Engineer: What makes this site a hard chemical problem?

Analyst: It is mixed. The target is Mis18-beta from the frog group Ranoidea, a relative of proteins that help maintain centromeres. Its surface here sets greasy and aromatic side chains beside charges of both signs, so a binder must bury oily groups without stranding a charge or a polar group among them.

Engineer: Here are the sequences, the second being a minibinder of 85 residues that folds into four helices.
Target: MATYTVCGNEMYSLYQCKSCHSVLSEGMSLCGHNENLTVIAFLRVTSDVNMSDALEFGIDDDLEGCAFNHLTCKGCDTLIGFNLYSATRPYTHLRGLFCLLKQHLLCYLIESKTTIEGTQLQFDFTQFINGIRELKESLAKMYSRVATLTCKSKKLEQR
Starting design: MYFYRPKSPRELLREKFIFQLRNYLSDEELEELLDRAKAGDEEIRKLLERLFEGVSRFFGMNISEDADVLVDVLEDVVEEIKRER

Predicted starting complex, target first:
Amino acid sequence: MATYTVCGNEMYSLYQCKSCHSVLSEGMSLCGHNENLTVIAFLRVTSDVNMSDALEFGIDDDLEGCAFNHLTCKGCDTLIGFNLYSATRPYTHLRGLFCLLKQHLLCYLIESKTTIEGTQLQFDFTQFINGIRELKESLAKMYSRVATLTCKSKKLEQR
Amino acid sequence: MYFYRPKSPRELLREKFIFQLRNYLSDEELEELLDRAKAGDEEIRKLLERLFEGVSRFFGMNISEDADVLVDVLEDVVEEIKRER
């Protein structure tokens, strides 16, 4: 399956409704993605996104226990995502963000004049992920040294 | 006092940075990161700066932040997490 890796140029992009091509958001507003929910998360959306006034509650799906408002495209009335009002722990960080379903999105890369389907997007976060790995290794070293010293201290106290 | 102003590139980048930290670190890891950074652990403070640079580069920005500023940002995040409990 073809994929496209998004990196350093994504702020020069437009995210459009797959059905009617209305512009729903832009790369400047991109905040990240969530693989489990298959969404791309945005800080802002355009006026072509309608947010329902009715607060919904997840019951039998991945949003169980979350409270959210549905998002629809004004151009074609398609249900395109949700805005989380409150979220369970796996999704706490998405609260307040506009989550648009990848399957309803086209991404237009302005510089390359290329359109990519939302489902083909992958996000290359390599530098950050490497930094996180180094951070976790550093945290683990400190924890291990503390555990070792505690064990030695307890042996000395018993003697 | 209510007024509206657009968010600056730096403010937007800080929001994106917070999102990525919370996406990749557990609440407990975030608290430990803060504790070590406040204690002056230079390895951790440099890593924090490089993490911010990673977010900045991903979004096509060339913005850096000093570790002291990033510790303040992290403290706000940890306080928010504690209020959610």
């Amino acid at each position: 399956m073809a994929t496209y890796t998004v990196c350093g140029n994504e702020m020069y992009s437009l995210y459009q409704c797959k059905s009617c091509h209305s512009v729903l958001s832009e790369g400047m507003s991109l905040c990240g993605h969530n693989e489990n929910l298959t969404v791309i998360a945005f800080l802002r959306v355009t006026s072509d996104v309608n947010m329902s006034d009715a607060l919904e509650f997840g019951i039998d799906d991945d949003l169980e226990g979350c409270a959210f408002n549905h998002l629809t495209c004004k151009g074609c009335d398609t249900l395109i995502g949700f805005n989380l009002y409150s979220a369970t722990r796996p999704y706490t960080h998405l609260r307040g963000l506009f989550c648009l379903l990848k399957q309803h999105l086209l991404c237009y890369l302005i510089e390359s004049k290329t359109t990519i389907e939302g489902t083909q997007l992958q996000f290359d976060f390599t530098q950050f992920i490497n930094g996180i790995r180094e951070l976790k290794e550093s945290l683990a070293k400190m924890y291990s040294r503390v555990a070792t010293l505690t064990c030695k201290s307890k042996k000395l106290e018993q003697r | 006092m209510y007024f509206y102003r657009p968010k600056s590139p730096r403010e937007l980048l800080r929001e994106k940075f917070i999102f990525q930290l919370r996406n990749y670190l557990s609440d407990e890891e975030l608290e430990e990161l803060l504790d070590r950074a406040k204690a002056g652990d230079e390895e951790i403070r440099k890593l924090l700066e490089r993490l911010f640079e990673g977010v900045s580069r991903f979004f096509g920005m060339n913005i850096s932040e000093d570790a002291d500023v990033l510790v303040d940002v992290l403290e706000d995040v940890v306080e928010e997490i504690k209020r959610e409990r």

Analyst: One caution: every structure and every effect on binding discussed here is computed by a prediction model, not measured in a laboratory.

Engineer: The first design makes E43L+R50K, both on helix 3. Do these edits tend to improve or spoil binding to the target?

Analyst: They seem to do neither; predicted binding stays about level, and the starting design remains the incumbent. Binder E43 gives up a hydrogen bond to target S138, and L43 only grazes that residue. K50 keeps the salt bridge that R50 makes with target E134, presumably because both side chains are positive.

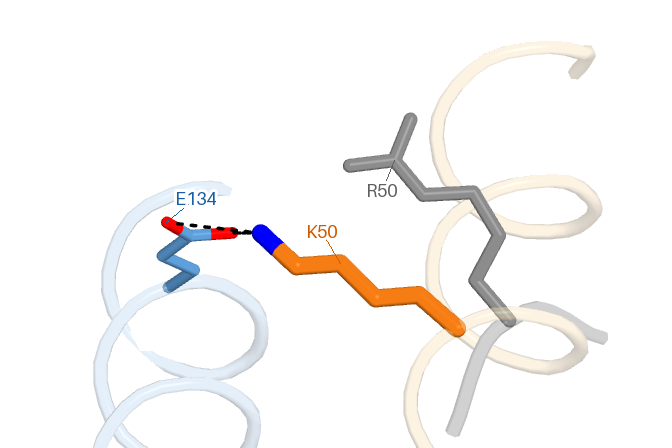
Close-up of R50K, with the old side chain in gray, the new one in orange and target residue E134 in blue. Throughout, dashed lines are the polar contacts of just the one model drawn; the discussion ignores those that don't recur across predictions.

Engineer: Next is E80D alone, on helix 4. Could it weaken the interaction with the target?

Analyst: Unlikely; it is predicted to strengthen it, and E80D becomes part of the incumbent. Neither E80 nor D80 steadily touches the target, and the charge is unchanged. Elsewhere, binder Q20 gains packing on target H93 and Y24 on T92, while F58 loses D124. The contacts don't say why so small an edit matters.

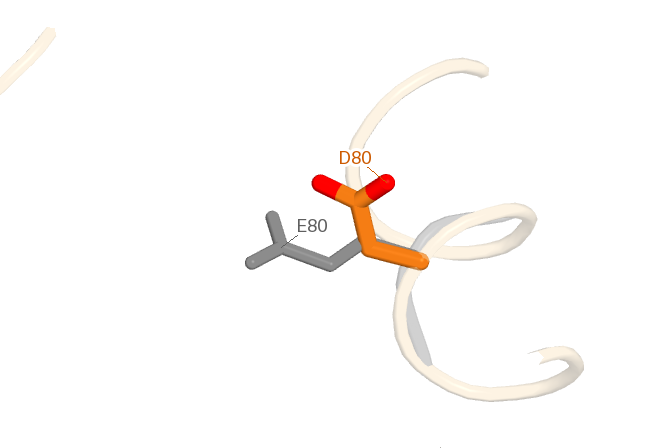
Close-up of E80D, with the old binder laid onto the new pose and no target residue close enough to be drawn.

Engineer: And E84N, also on helix 4: how does binding shift, if at all?

Analyst: It shifts downward in the prediction, so the incumbent stands. Position 84 has no steady contact before or after. The edit does remove a negative charge, and binder N23 loses its hydrogen bond to and packing on target R95, while Q20 loses H93. How the edit causes those losses is unclear.

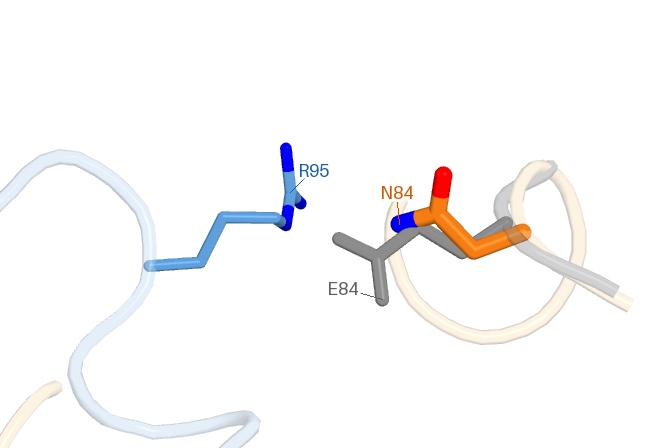
Close-up of E84N beside target residue R95, with the old binder laid onto the new pose.

Engineer: Now helix 1, with E15L+L21I. Explain how this pair changes binding.

Analyst: It leaves predicted binding about as it is, and the incumbent is kept. E15 packs on target L43 and pairs with R44; L15 loses the salt bridge and only brushes L43. I21 touches the target as faintly as L21 does. The pose also shifts: binder F19 gains G32, A41 and H93 but loses L43 and G96. Those gains and losses may roughly cancel.

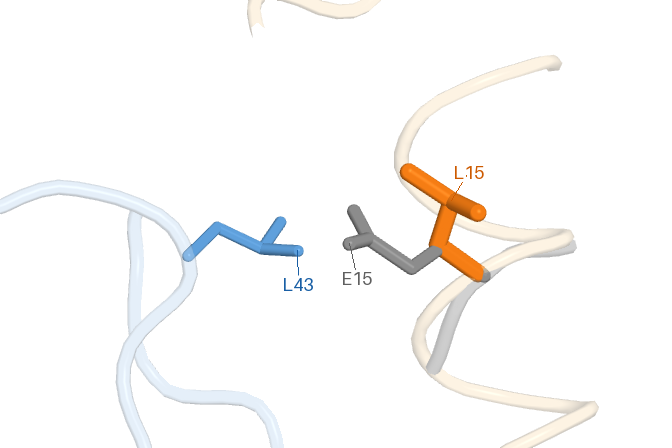
Close-up of E15L beside target residue L43, with the old binder laid onto the new pose.

Engineer: The same position again, with E15W+E53S. Would you expect this to loosen the binder's hold?

Analyst: Yes, the hold is predicted to loosen, and the incumbent stays. W15 still packs on target L43 but cannot pair with R44, and S53 drops a faint touch on Q127. F19 trades neighbors just as it does with E15L+L21I, so that shift doesn't explain the drop. Tryptophan's bulk may suit this spot poorly, but the two edits aren't separated.

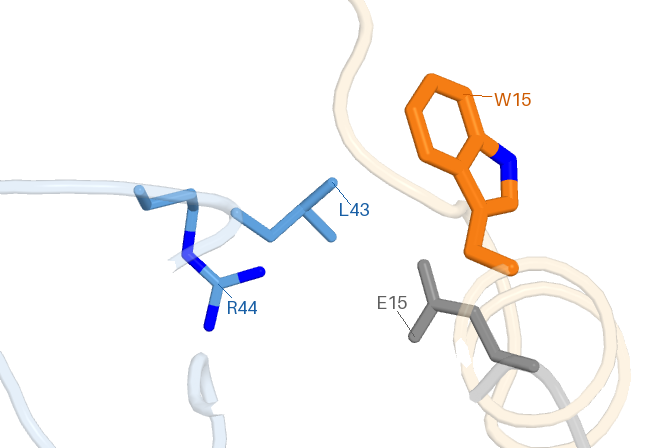
Close-up of E15W beside target residues L43 and R44.

Engineer: Then R5Q+V55T, one in the leading loop and one on helix 3. Does the pair tend to improve or spoil binding?

Analyst: It tends to spoil it, and by a large margin in the prediction; the incumbent is unchanged. Position 5 has no steady contact either way. V55 packs on target F128, and T55 hardly reaches it. Threonine is the more polar side chain, which may suit an aromatic neighbor less well. Q20 also loses its contacts with H93, so the blame can't be pinned on one edit.

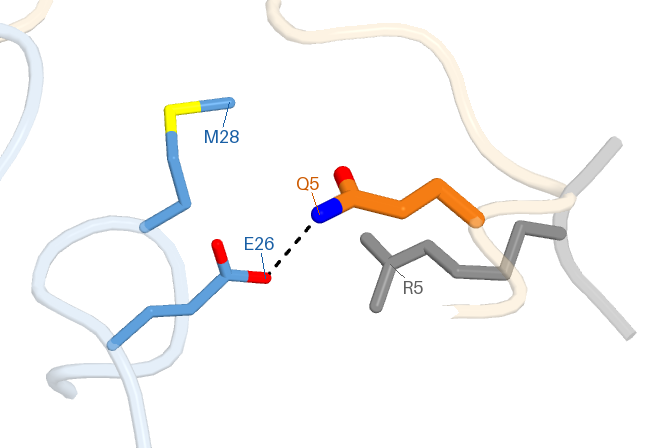
Close-up of R5Q near target residues E26 and M28, with the old binder laid onto the new pose.

Engineer: R5G+F58Y revisits the loop and adds a hydroxyl on helix 3. Could it weaken the interaction?

Analyst: Yes, it likely weakens it, according to the model, and the incumbent holds. Y58 keeps F58's packing on target G32, H33, F123 and F125, loses C31, and gains hydrogen bonds to H33. G5, like R5, touches nothing steadily. Extra hydrogen bonds evidently don't guarantee a better prediction. The polar hydroxyl may cost something in this greasy pocket, but the pairing leaves that open.

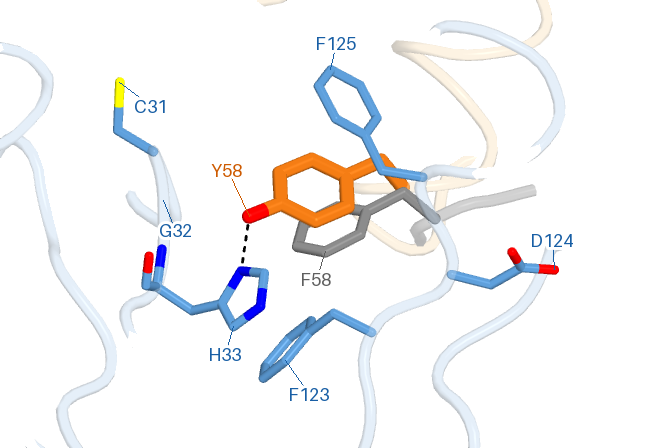
Close-up of F58Y beside target residues C31, G32, H33, F123, D124 and F125.

Engineer: On helix 1, L12I+Y24W. How does binding shift, if at all?

Analyst: Downward, by prediction, so the incumbent carries on. I12 keeps target M28 and adds M11. W24 keeps H93, F128, I129 and I132, along with the backbone hydrogen bond to K136, but loses T92. Q20 again loses H93. Tryptophan is larger than tyrosine and may crowd its neighbors, though the contacts at these two positions barely change.

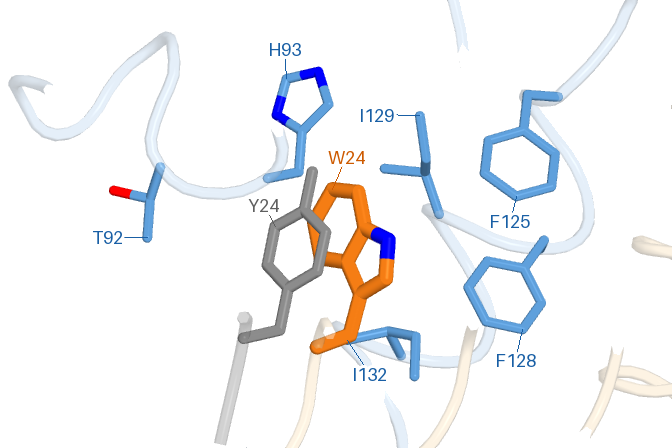
Close-up of Y24W beside target residues T92, H93, F125, F128, I129 and I132.

Engineer: Explain what E43L+L51E, on helix 3, does to binding.

Analyst: It erodes predicted binding badly, and the incumbent remains. L51 packs on target F128, G131 and I132; E51 keeps only G131. A charged side chain is a poor match for that greasy patch, which probably contributes. L43 loses the S138 hydrogen bond here too, yet E43L+R50K is predicted to be about neutral, so suspicion falls on L51E without being proved.

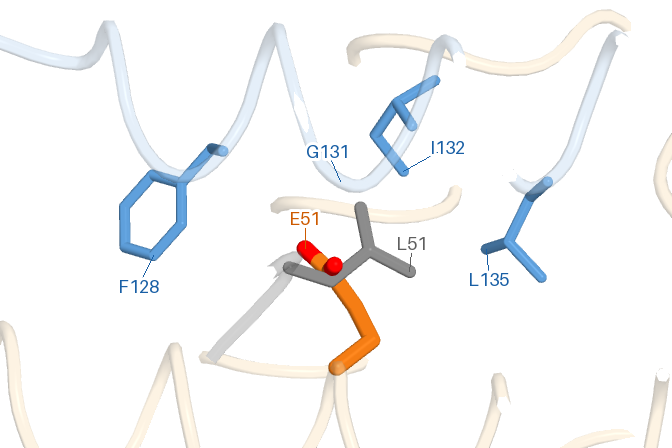
Close-up of L51E beside target residues F128, G131, I132 and L135.

Engineer: P9F+E29G touches helices 1 and 2. Would you expect it to loosen the hold?

Analyst: Yes, it is predicted to loosen, and the incumbent is kept. F9 keeps target M11 and adds Y12. E29 has a salt bridge with K136 and packs on L139; G29 has no side chain to do either, which may contribute. Again, neither edit is tested alone.

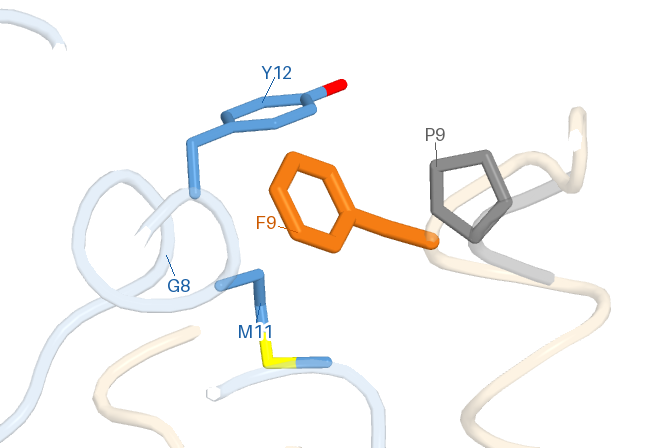
Close-up of P9F beside target residues G8, M11 and Y12.

Engineer: A single charge reversal on helix 1, R22D. Does it tend to improve or spoil binding?

Analyst: It tends to spoil it, and the predicted loss is large, so the incumbent stays. Both side chains only graze target R95. An acid near that arginine looks favorable on paper, so the local contacts don't explain the result. Q20 does lose its packing on H93 and F125.

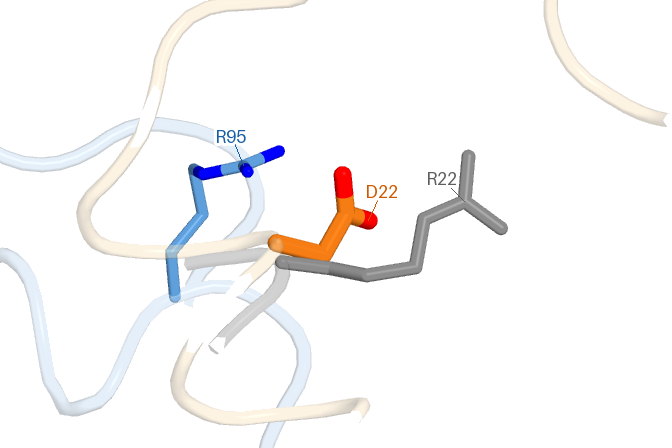
Close-up of R22D beside target residue R95.

Engineer: E15H+N23K, both on helix 1. Could it weaken the interaction?

Analyst: Unlikely; the model expects it to strengthen, and both edits join the incumbent. H15 keeps target L43 but gives up the R44 salt bridge. N23 bonds to T92 and R95, whereas K23 packs on H93, bonds to the backbone of H33 and forms a salt bridge with E35. A positive side chain suits that acid. The pose shifts, and F19 gains G32, A41 and H93. The two edits share the credit.

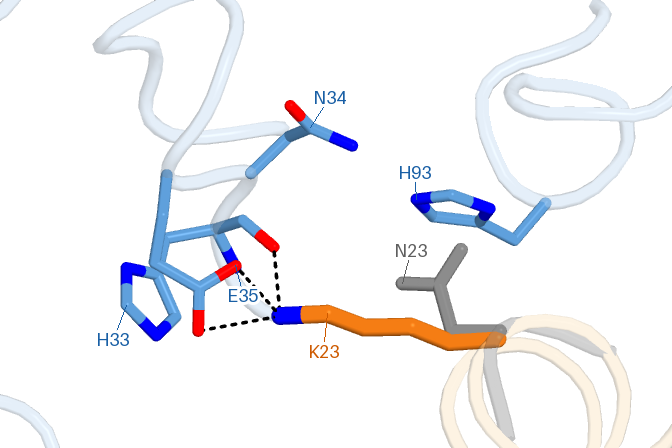
Close-up of N23K beside target residues H33, N34, E35 and H93, with the old binder laid onto the new pose.

Engineer: With those in place, Y2L+G54L. How does binding shift, if at all?

Analyst: It shifts upward in the prediction, and this pair is carried forward too. L2 only brushes target S47, where Y2 has no steady contact. G54 touches nothing, while L54 packs on Q127 and F128; a greasy side chain plausibly suits F128. Binder E84 also begins to pack on R95, although F58 loses a backbone hydrogen bond with G8. The edits are not separated.

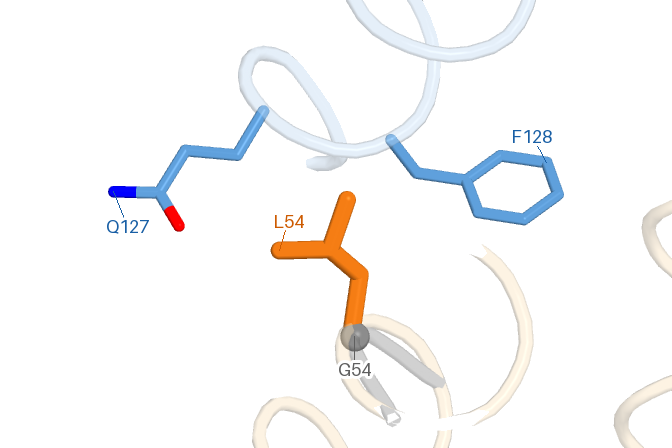
Close-up of G54L beside target residues Q127 and F128.

Engineer: M1T+E29Q returns to position 29. Explain how it changes binding.

Analyst: It leaves predicted binding about the same, so the incumbent stands. M1 packs on target T46 and has a backbone hydrogen bond to S47; T1 has neither. Neutral Q29 cannot form E29's salt bridge with K136. F58 regains its backbone bond with G8, which may offset part of the loss.

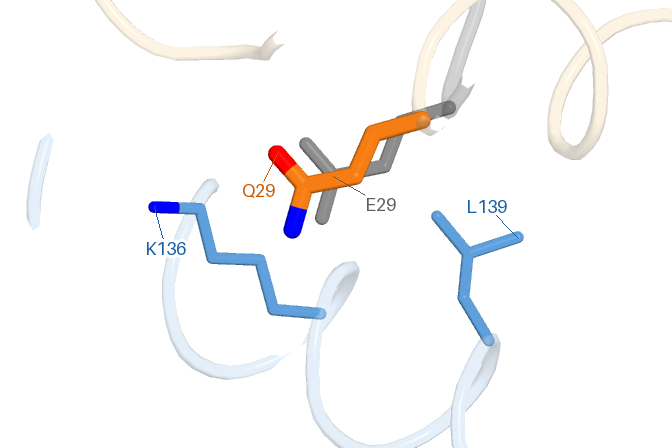
Close-up of E29Q beside target residues K136 and L139.

Engineer: R50E puts an acid near target E134. Would you expect it to loosen the hold?

Analyst: No, the hold is predicted to be about unchanged, and so is the incumbent. The salt bridge gives way to two like charges close together, which should be unfavorable. That it costs so little suggests this contact contributes little to the prediction.

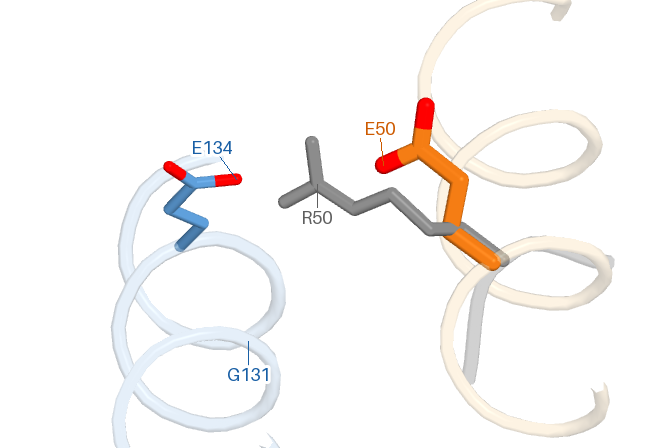
Close-up of R50E beside target residues G131 and E134.

Engineer: F19L+L54T trims helix 1 and helix 3. Does the pair tend to improve or spoil binding?

Analyst: It tends to spoil it, with a large predicted loss, and the incumbent is kept. F19 packs on target C31, G32, H33, A41, H93, L94 and L97; L19 keeps only C31 and L97. Leucine is smaller and lacks the aromatic ring, a likely part of the cause. T54 still packs on Q127 and F128, but K23 loses its salt bridge with E35.

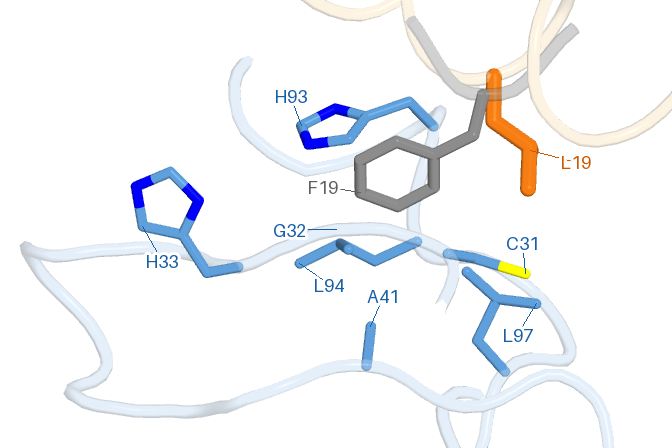
Close-up of F19L beside target residues C31, G32, H33, A41, H93, L94 and L97.

Engineer: Which design stands at the end, and how does it compare with the start?

Analyst: The one carrying Y2L+E15H+N23K+G54L+E80D. It is predicted to bind far better than the starting design, and the model is confident of its interface.
Final design: MLFYRPKSPRELLRHKFIFQLRKYLSDEELEELLDRAKAGDEEIRKLLERLFELVSRFFGMNISEDADVLVDVLEDVVEDIKRER

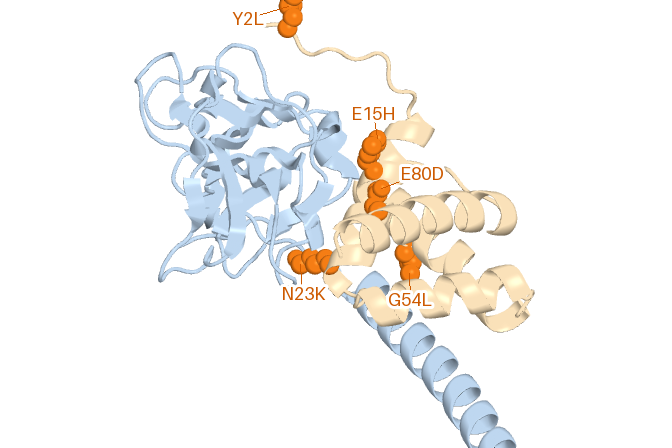
The whole final complex, with the target in pale blue, the binder in pale orange and the side chains that differ from the start as orange spheres.

Engineer: So what does this target want from a binder?

Analyst: The predictions favor a greasy core. Keep an aromatic side chain at 19, where phenylalanine reaches across target C31 to L97, and oily ones at 51, 54 and 55 against F128. Phenylalanine at 58 and tyrosine at 24 look better than the close relatives tried, though each of those came with a second edit.

Around that core, charge matters unevenly. Lysine at 23 suits target E35, and histidine at 15 is compatible with the gain it shares with that lysine. Arginine at 22 and glutamate at 84 are worth keeping, since changing either alone is predicted to hurt; in the final model E84 pairs with target R95. Aspartate at 80 helps for reasons the contacts don't show. Position 50 tolerates even a reversed charge, and 29 accepts glutamine, at least alongside M1T.

What to avoid is a charge facing F128 and I132, a polar swap at 55, or a smaller side chain at 19, bearing in mind that all three were tested only in pairs. And don't judge an edit by counting its hydrogen bonds: F58Y gains some within a design predicted to be worse.